# Variants of a minibinder against an isocitrate lyase family protein

The target was an isocitrate lyase/phosphoenolpyruvate mutase family protein from Sphingomonadaceae.

Target sequence: MTDKIAQFVKLHQPGKPLILYNIWDAGSAQVAVRAGAKAVATGSLSVAGAQGFEDGEKLPFDFALTNAKHIVSAVDVPISIDLETGYGDDAGAVGANAQLMKEAGVAGLNLEDQDLSAGGLRDVSAQAGRIKAAADTGLFINARTDLFIQTPLADHDDALAQKALERCQAYADAGAGSFFIPFAADEKSIGDICEKAVLPVNVMMMPDGLSISRLAELGVSRISYGPGPWMAAMTAFEAEALKIFGNQA

Starting 64-residue minibinder: GNLSREEKREAVKIVIPLIREALKETGDQRLGRNLLMKFVIYLDVEGISDPAEVERKTRELLAR

All structures and changes in binding came from computation, not experiment.

Two binder helices formed the interface. On helix 1, Arg5, Arg9 and Val12 met the target loop running from Pro207 to Ser211. On helix 2, Arg30 and Arg33 made salt bridges with target Asp146 and Asp208, respectively. Further along, binder Met37, Lys38, Val40, Ile41, Tyr42 and Val45 covered a largely nonpolar surface, from target Met206 and Pro207 to the target helix spanning Pro227 to Ala236.

Each variant was made from, and compared with, the parent sequence, meaning the best binder up to that point.

## 1. Lys38 to Val

Mutating Lys38 to Val was predicted to be severely damaging. The lysine had rested against target Met231, and the variant could not be placed reliably. A short, β-branched valine may both miss that methionine and strain helix 2.

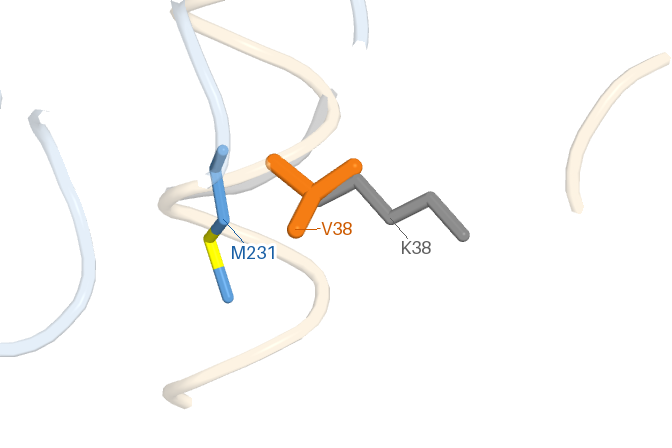
Lys38 to Val, overlaid on the parent's pose near target Met231, with the old side chain gray, the new one orange and target residues blue. Throughout, dashed lines are the polar contacts of just the one model drawn; the text follows the consensus of the predictions, so the two can differ.

## 2. Arg5 to Gln

Arg5 to Gln was predicted to be tolerated. Glutamine kept the hydrogen bond to the backbone of target Gly209 and traded contact with target Ser211 for a backbone bond at Pro207, apparently an even exchange.

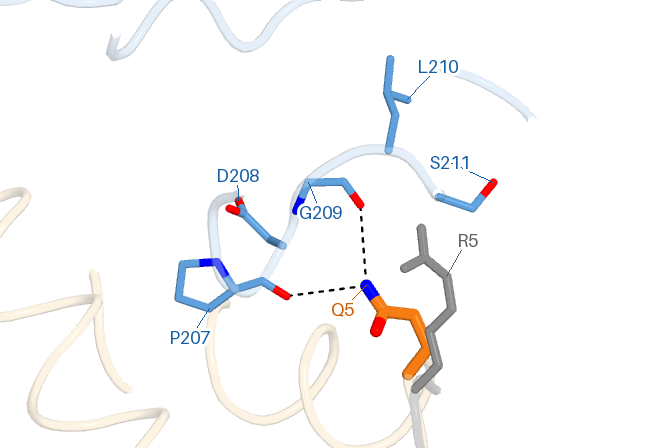
Arg5 to Gln beside target Pro207, Gly209 and Ser211.

## 3. Arg33 to Lys

By the score, Arg33 to Lys was level with the parent sequence. Lysine stayed against target Phe183 but left Met206 and the Asp208 salt bridge, bonding instead to the target backbone at Phe148, Ile149 and Thr151. The new bonds may have offset the losses.

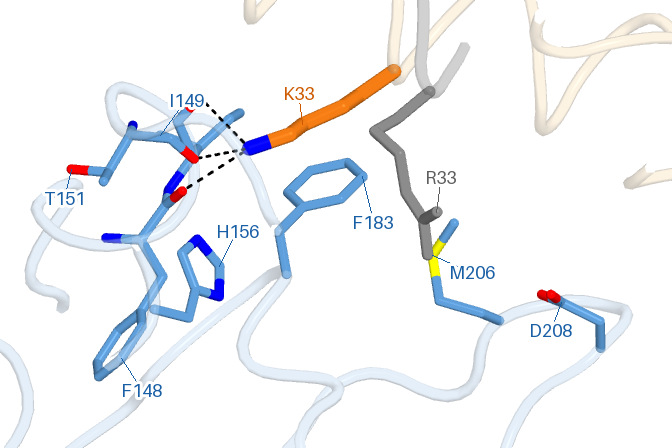
Arg33 to Lys among target Phe148, Ile149, Thr151, Phe183 and Asp208.

## 4. Arg9 to Lys and Arg33 to Lys

Combining Arg9 to Lys with Arg33 to Lys was predicted to be tolerated. Binder Lys33 bonded as before, while Lys9 lost the arginine's backbone bonds to target Asp208 and Gly209. Binder Arg30 gained salt bridges with target Asp55 and Glu112, without a net benefit.

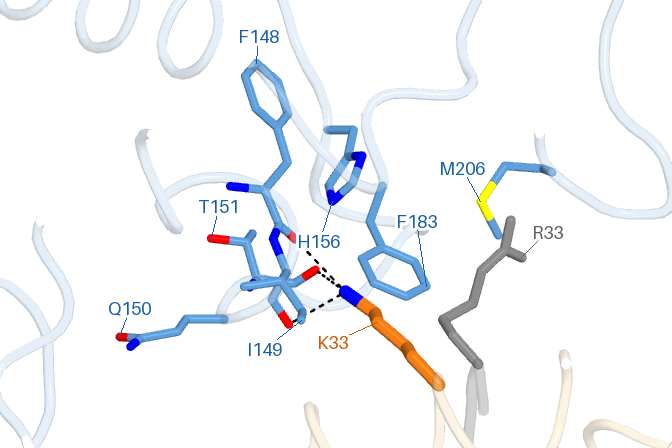
Arg33 to Lys in the double variant, near target Phe148, Ile149, Thr151 and Phe183.

## 5. Met37 to Val

Met37 to Val was inferior by the score. Methionine had spanned target Met206, Pro207, Pro227, Gly228 and Met231, and with valine no dependable binding arrangement emerged. This central position probably needed a longer nonpolar side chain.

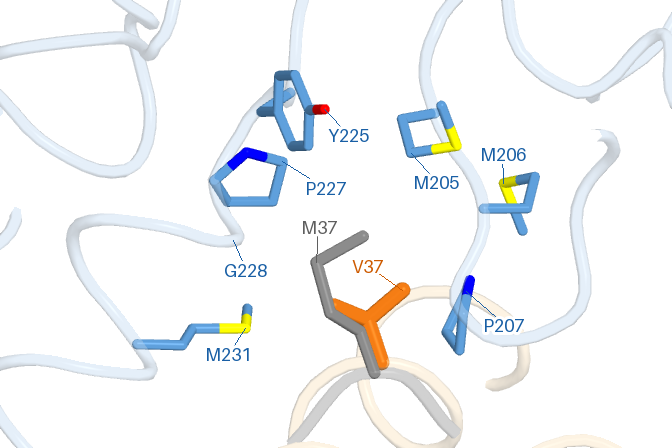
Met37 to Val amid target Met206, Pro207, Pro227 and Met231.

## 6. Arg9 to Lys

Alone, Arg9 to Lys left the score about unchanged. The backbone bonds to target Asp208 and Gly209 disappeared and lysine found no lasting partner, suggesting that those bonds contributed little.

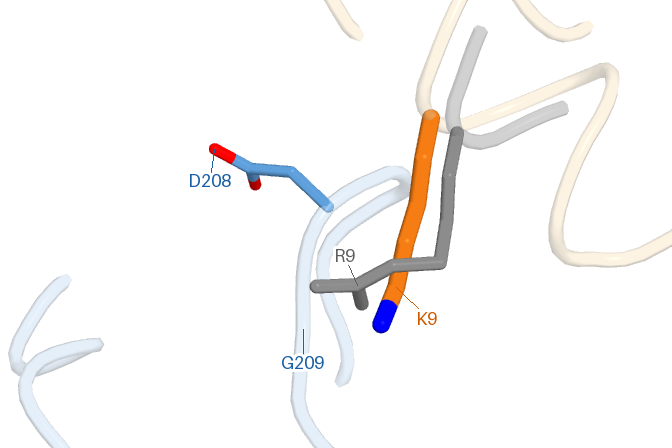
Arg9 to Lys beside target Asp208 and Gly209.

## 7. Arg33 to Met and Tyr42 to Gln

The variant with Arg33 to Met and Tyr42 to Gln was superior by the score and replaced the starting design as the parent sequence. Methionine gave up the salt bridge to target Asp208 but stayed against target Phe183 and Met206, nonpolar neighbours that suit an uncharged chain. Gln42 only grazed target Thr235, where tyrosine had rested. Binder Gln29 also gained hydrogen bonds to the target backbone. Neither mutation was tested alone, so the credit could not be divided.

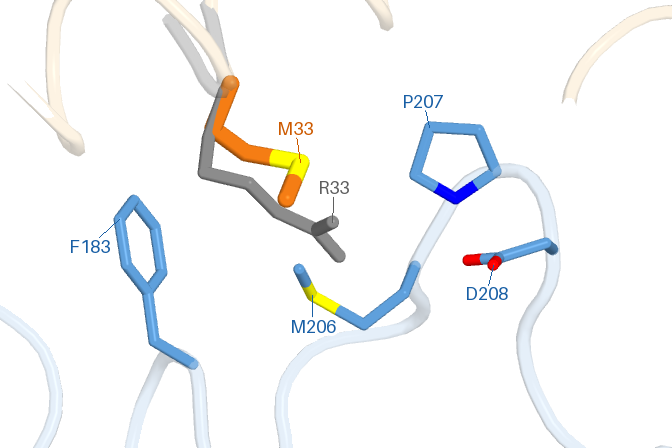
Arg33 to Met near target Phe183, Met206 and Asp208.

## 8. Gln29 to Ile and Met37 to Ala

Gln29 to Ile with Met37 to Ala was predicted to be highly damaging, and the binder's placement became uncertain. Isoleucine cannot reproduce glutamine's bonds to the backbone of target Ile149, Thr151 and Leu153, and alanine was probably too small to reach target Pro207 and Pro227. Either could have been responsible.

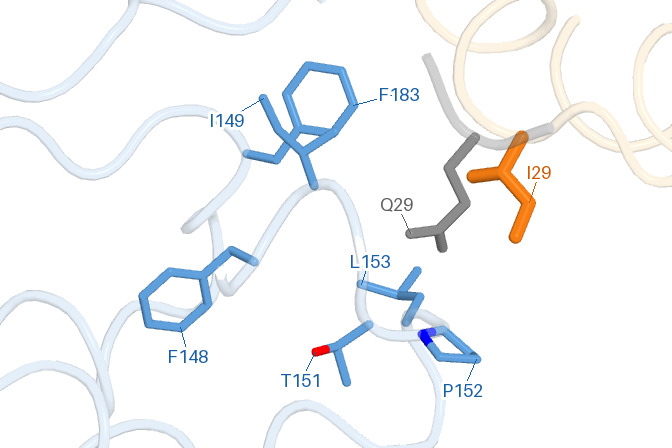
Gln29 to Ile, overlaid on the parent's pose near target Ile149, Thr151, Pro152 and Leu153.

## 9. Met37 to Gln

Met37 to Gln was predicted to be damaging. Both side chains lay against target Pro207 and Pro227, so the contacts alone did not explain the result. Burying a polar amide between two prolines may have carried a desolvation cost.

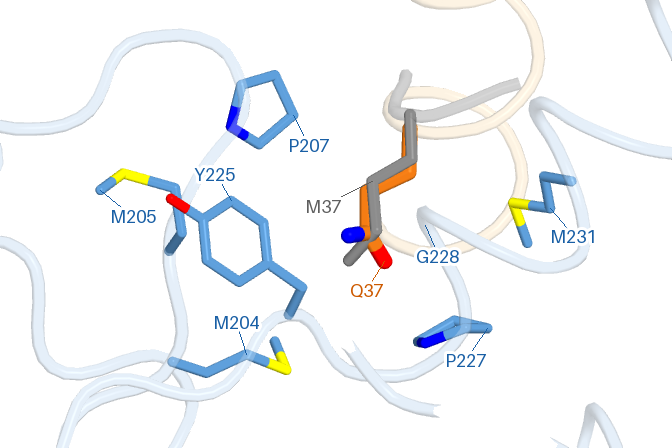
Met37 to Gln near target Pro207 and Pro227.

## 10. Gln29 to Trp and Leu36 to Thr

Together, Gln29 to Trp and Leu36 to Thr were inferior by the score. Tryptophan leaned on target Gln150 and Pro152 but lost glutamine's backbone bonds, while threonine scarcely reached target Pro207, which leucine had covered. The two losses could not be separated.

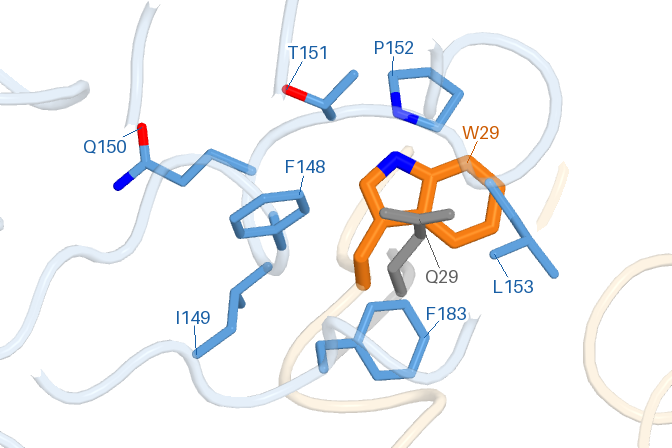
Gln29 to Trp along the target loop from Phe148 to Leu153.

## 11. Val12 to Leu

Changing Val12 to Leu was predicted to be damaging. Contacts with target Pro207 and Asp208 persisted and offered no explanation, though the larger leucine may have fitted less comfortably.

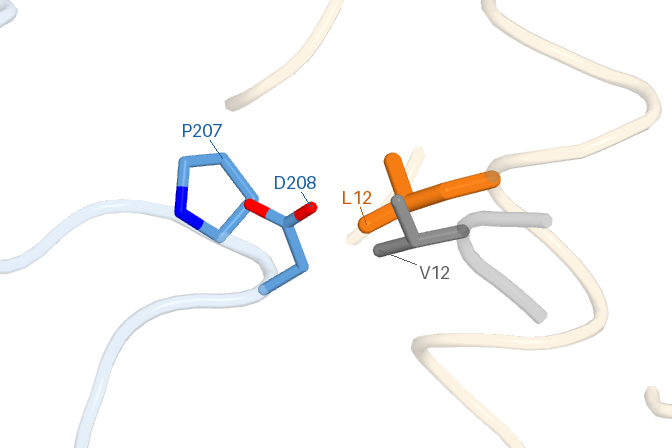
Val12 to Leu beside target Pro207 and Asp208.

## 12. Arg30 to Asn and Ile41 to Thr

By the score, Arg30 to Asn with Ile41 to Thr was inferior. Asparagine still met target Ile149 but lost the Asp146 salt bridge. Threonine retained target Ala232 and Thr235 while losing Gly228 and Met231. Lost charge pairing, thinner packing or both may have mattered.

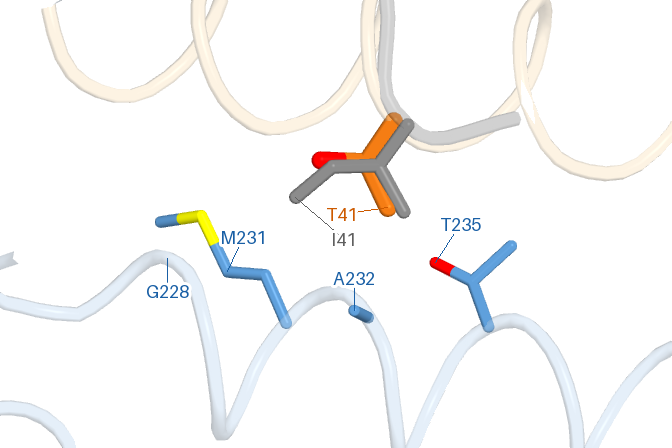
Ile41 to Thr against target Gly228, Met231, Ala232 and Thr235.

## 13. Ile16 to Arg

Ile16 to Arg was predicted to be strongly advantageous and joined the parent sequence. Isoleucine, on helix 1, had made no consistent contact, whereas the longer arginine formed a salt bridge with target Asp208. That carboxylate had lost its partner when binder Arg33 became methionine, so supplying one from the other helix plausibly explained the gain.

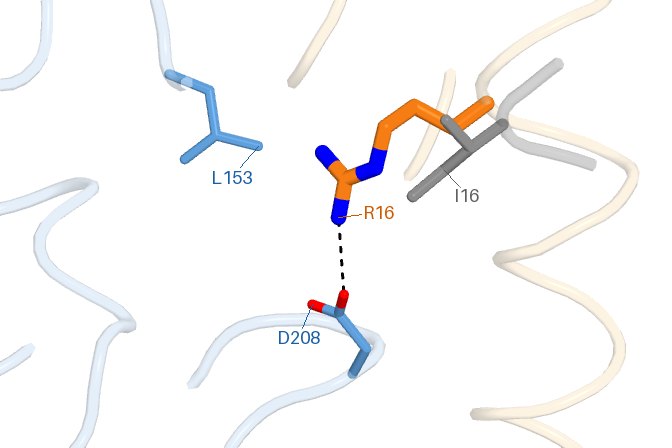
Ile16 to Arg near target Leu153 and Asp208.

## 14. Met33 to Val

Met33 to Val was predicted to be tolerated, but was not kept. Valine preserved the packing against target Phe183 and Met206, suggesting that a smaller nonpolar group sufficed. Binder Arg30 switched its salt bridge from target Asp146 to Asp55.

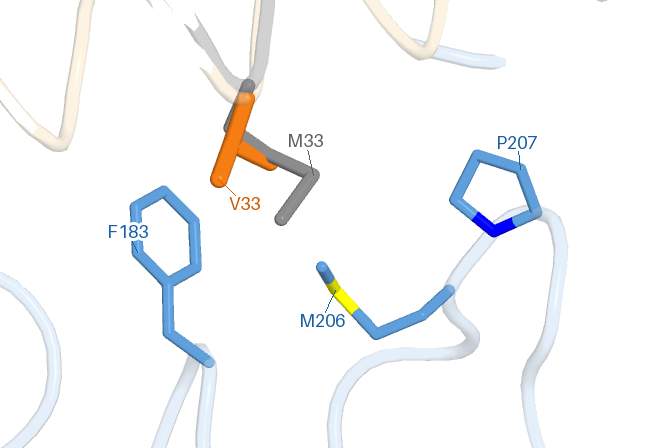
Met33 to Val beside target Phe183, Met206 and Pro207.

## 15. Gln42 to Asn

Gln42 to Asn was roughly equivalent by the score, so glutamine stayed. Asparagine made fuller contact with target Thr235, which seemed to count for little.

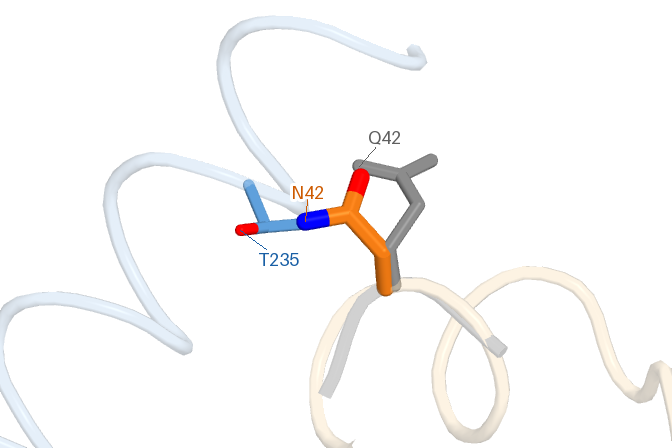
Gln42 to Asn beside target Thr235.

## 16. Lys8 to Leu

Lys8 to Leu was inferior by the score. Both residues merely brushed target Pro207, so the effect may have been indirect: binder Leu36 lost contact with that proline, and binder Ile41 with target Thr235.

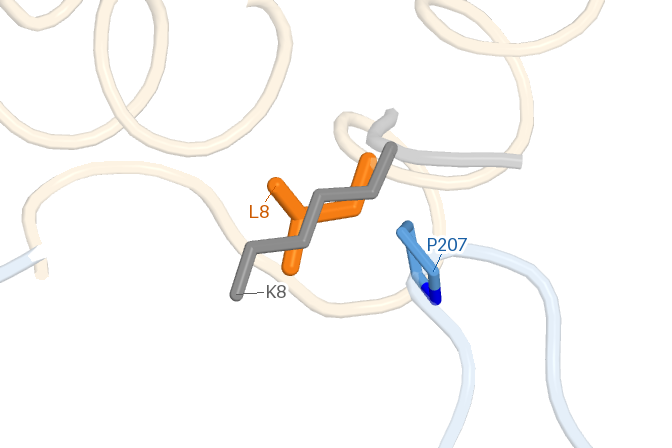
Lys8 to Leu near target Pro207.

## 17. Val45 to His

Val45 to His was predicted to be advantageous and was carried forward. In the parent sequence, valine had reached only target Thr235, while histidine also covered Ala236 and Ala239. The ring's broader contact along the target helix probably outweighed binder Ile41 slipping off target Thr235.

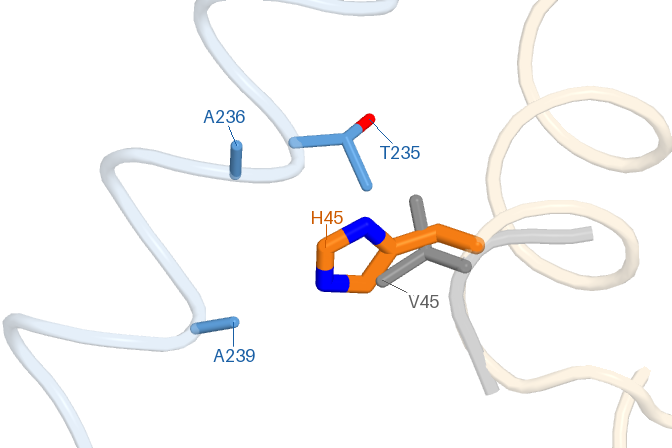
Val45 to His against target Thr235, Ala236 and Ala239.

## 18. Asn34 to Arg and His45 to Asn

Asn34 to Arg with His45 to Asn was far inferior by the score. Binder Asn34 had hardly engaged the target, whereas arginine met target Leu45 and Met231 and formed a salt bridge with Asp55. Binder Asn45, however, only skimmed target Thr235 and Ala236. Losing the histidine's packing may have dominated, though the arginine could not be ruled out as a cause.

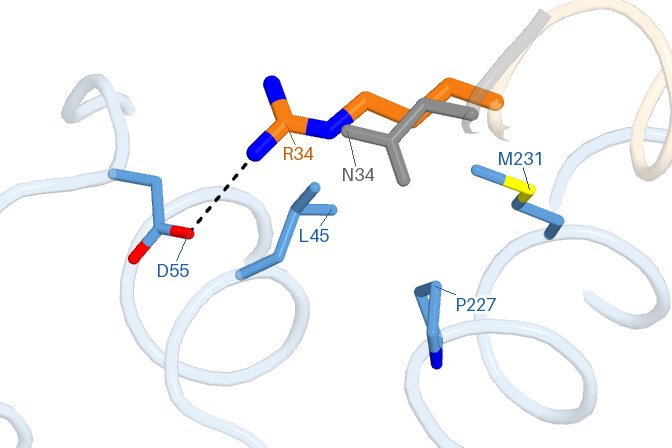
Asn34 to Arg among target Leu45, Asp55, Pro227 and Met231.

## The resulting design

Variant 17 was the best overall and far superior to the start by the score, with a confidently predicted interface. It carried Ile16 to Arg, Arg33 to Met, Tyr42 to Gln and Val45 to His.

Final sequence: GNLSREEKREAVKIVRPLIREALKETGDQRLGMNLLMKFVIQLDHEGISDPAEVERKTRELLAR

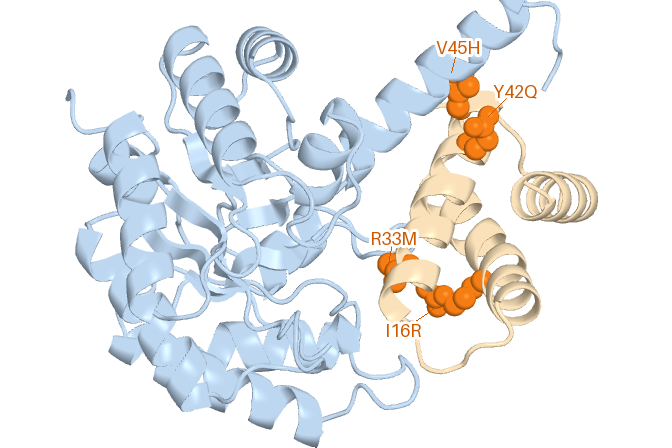
The final complex, with the target pale blue, the binder pale orange and side chains that differ from the start as orange spheres.

## What this target wants from a binder

The predictions favored a nonpolar centre, with binder Met37 against target Pro207 and Pro227, Val12 against target Pro207, and methionine or valine at binder position 33 against target Phe183 and Met206. Around it, they favored Arg16 to pair with target Asp208, His45 to lie along the target helix, and the long Lys38 over valine beside target Met231. Binder Gln29, Arg30, Leu36 and Ile41 also seemed worth keeping, although they were changed only in paired mutations. Binder positions 5, 9 and 42 accepted other polar residues.

The predictions disfavored a short or polar residue at binder position 37, and leucine at 8 or 12. Extra contacts alone were an unreliable guide, since variants with new salt bridges ranged from far superior to far inferior by the score.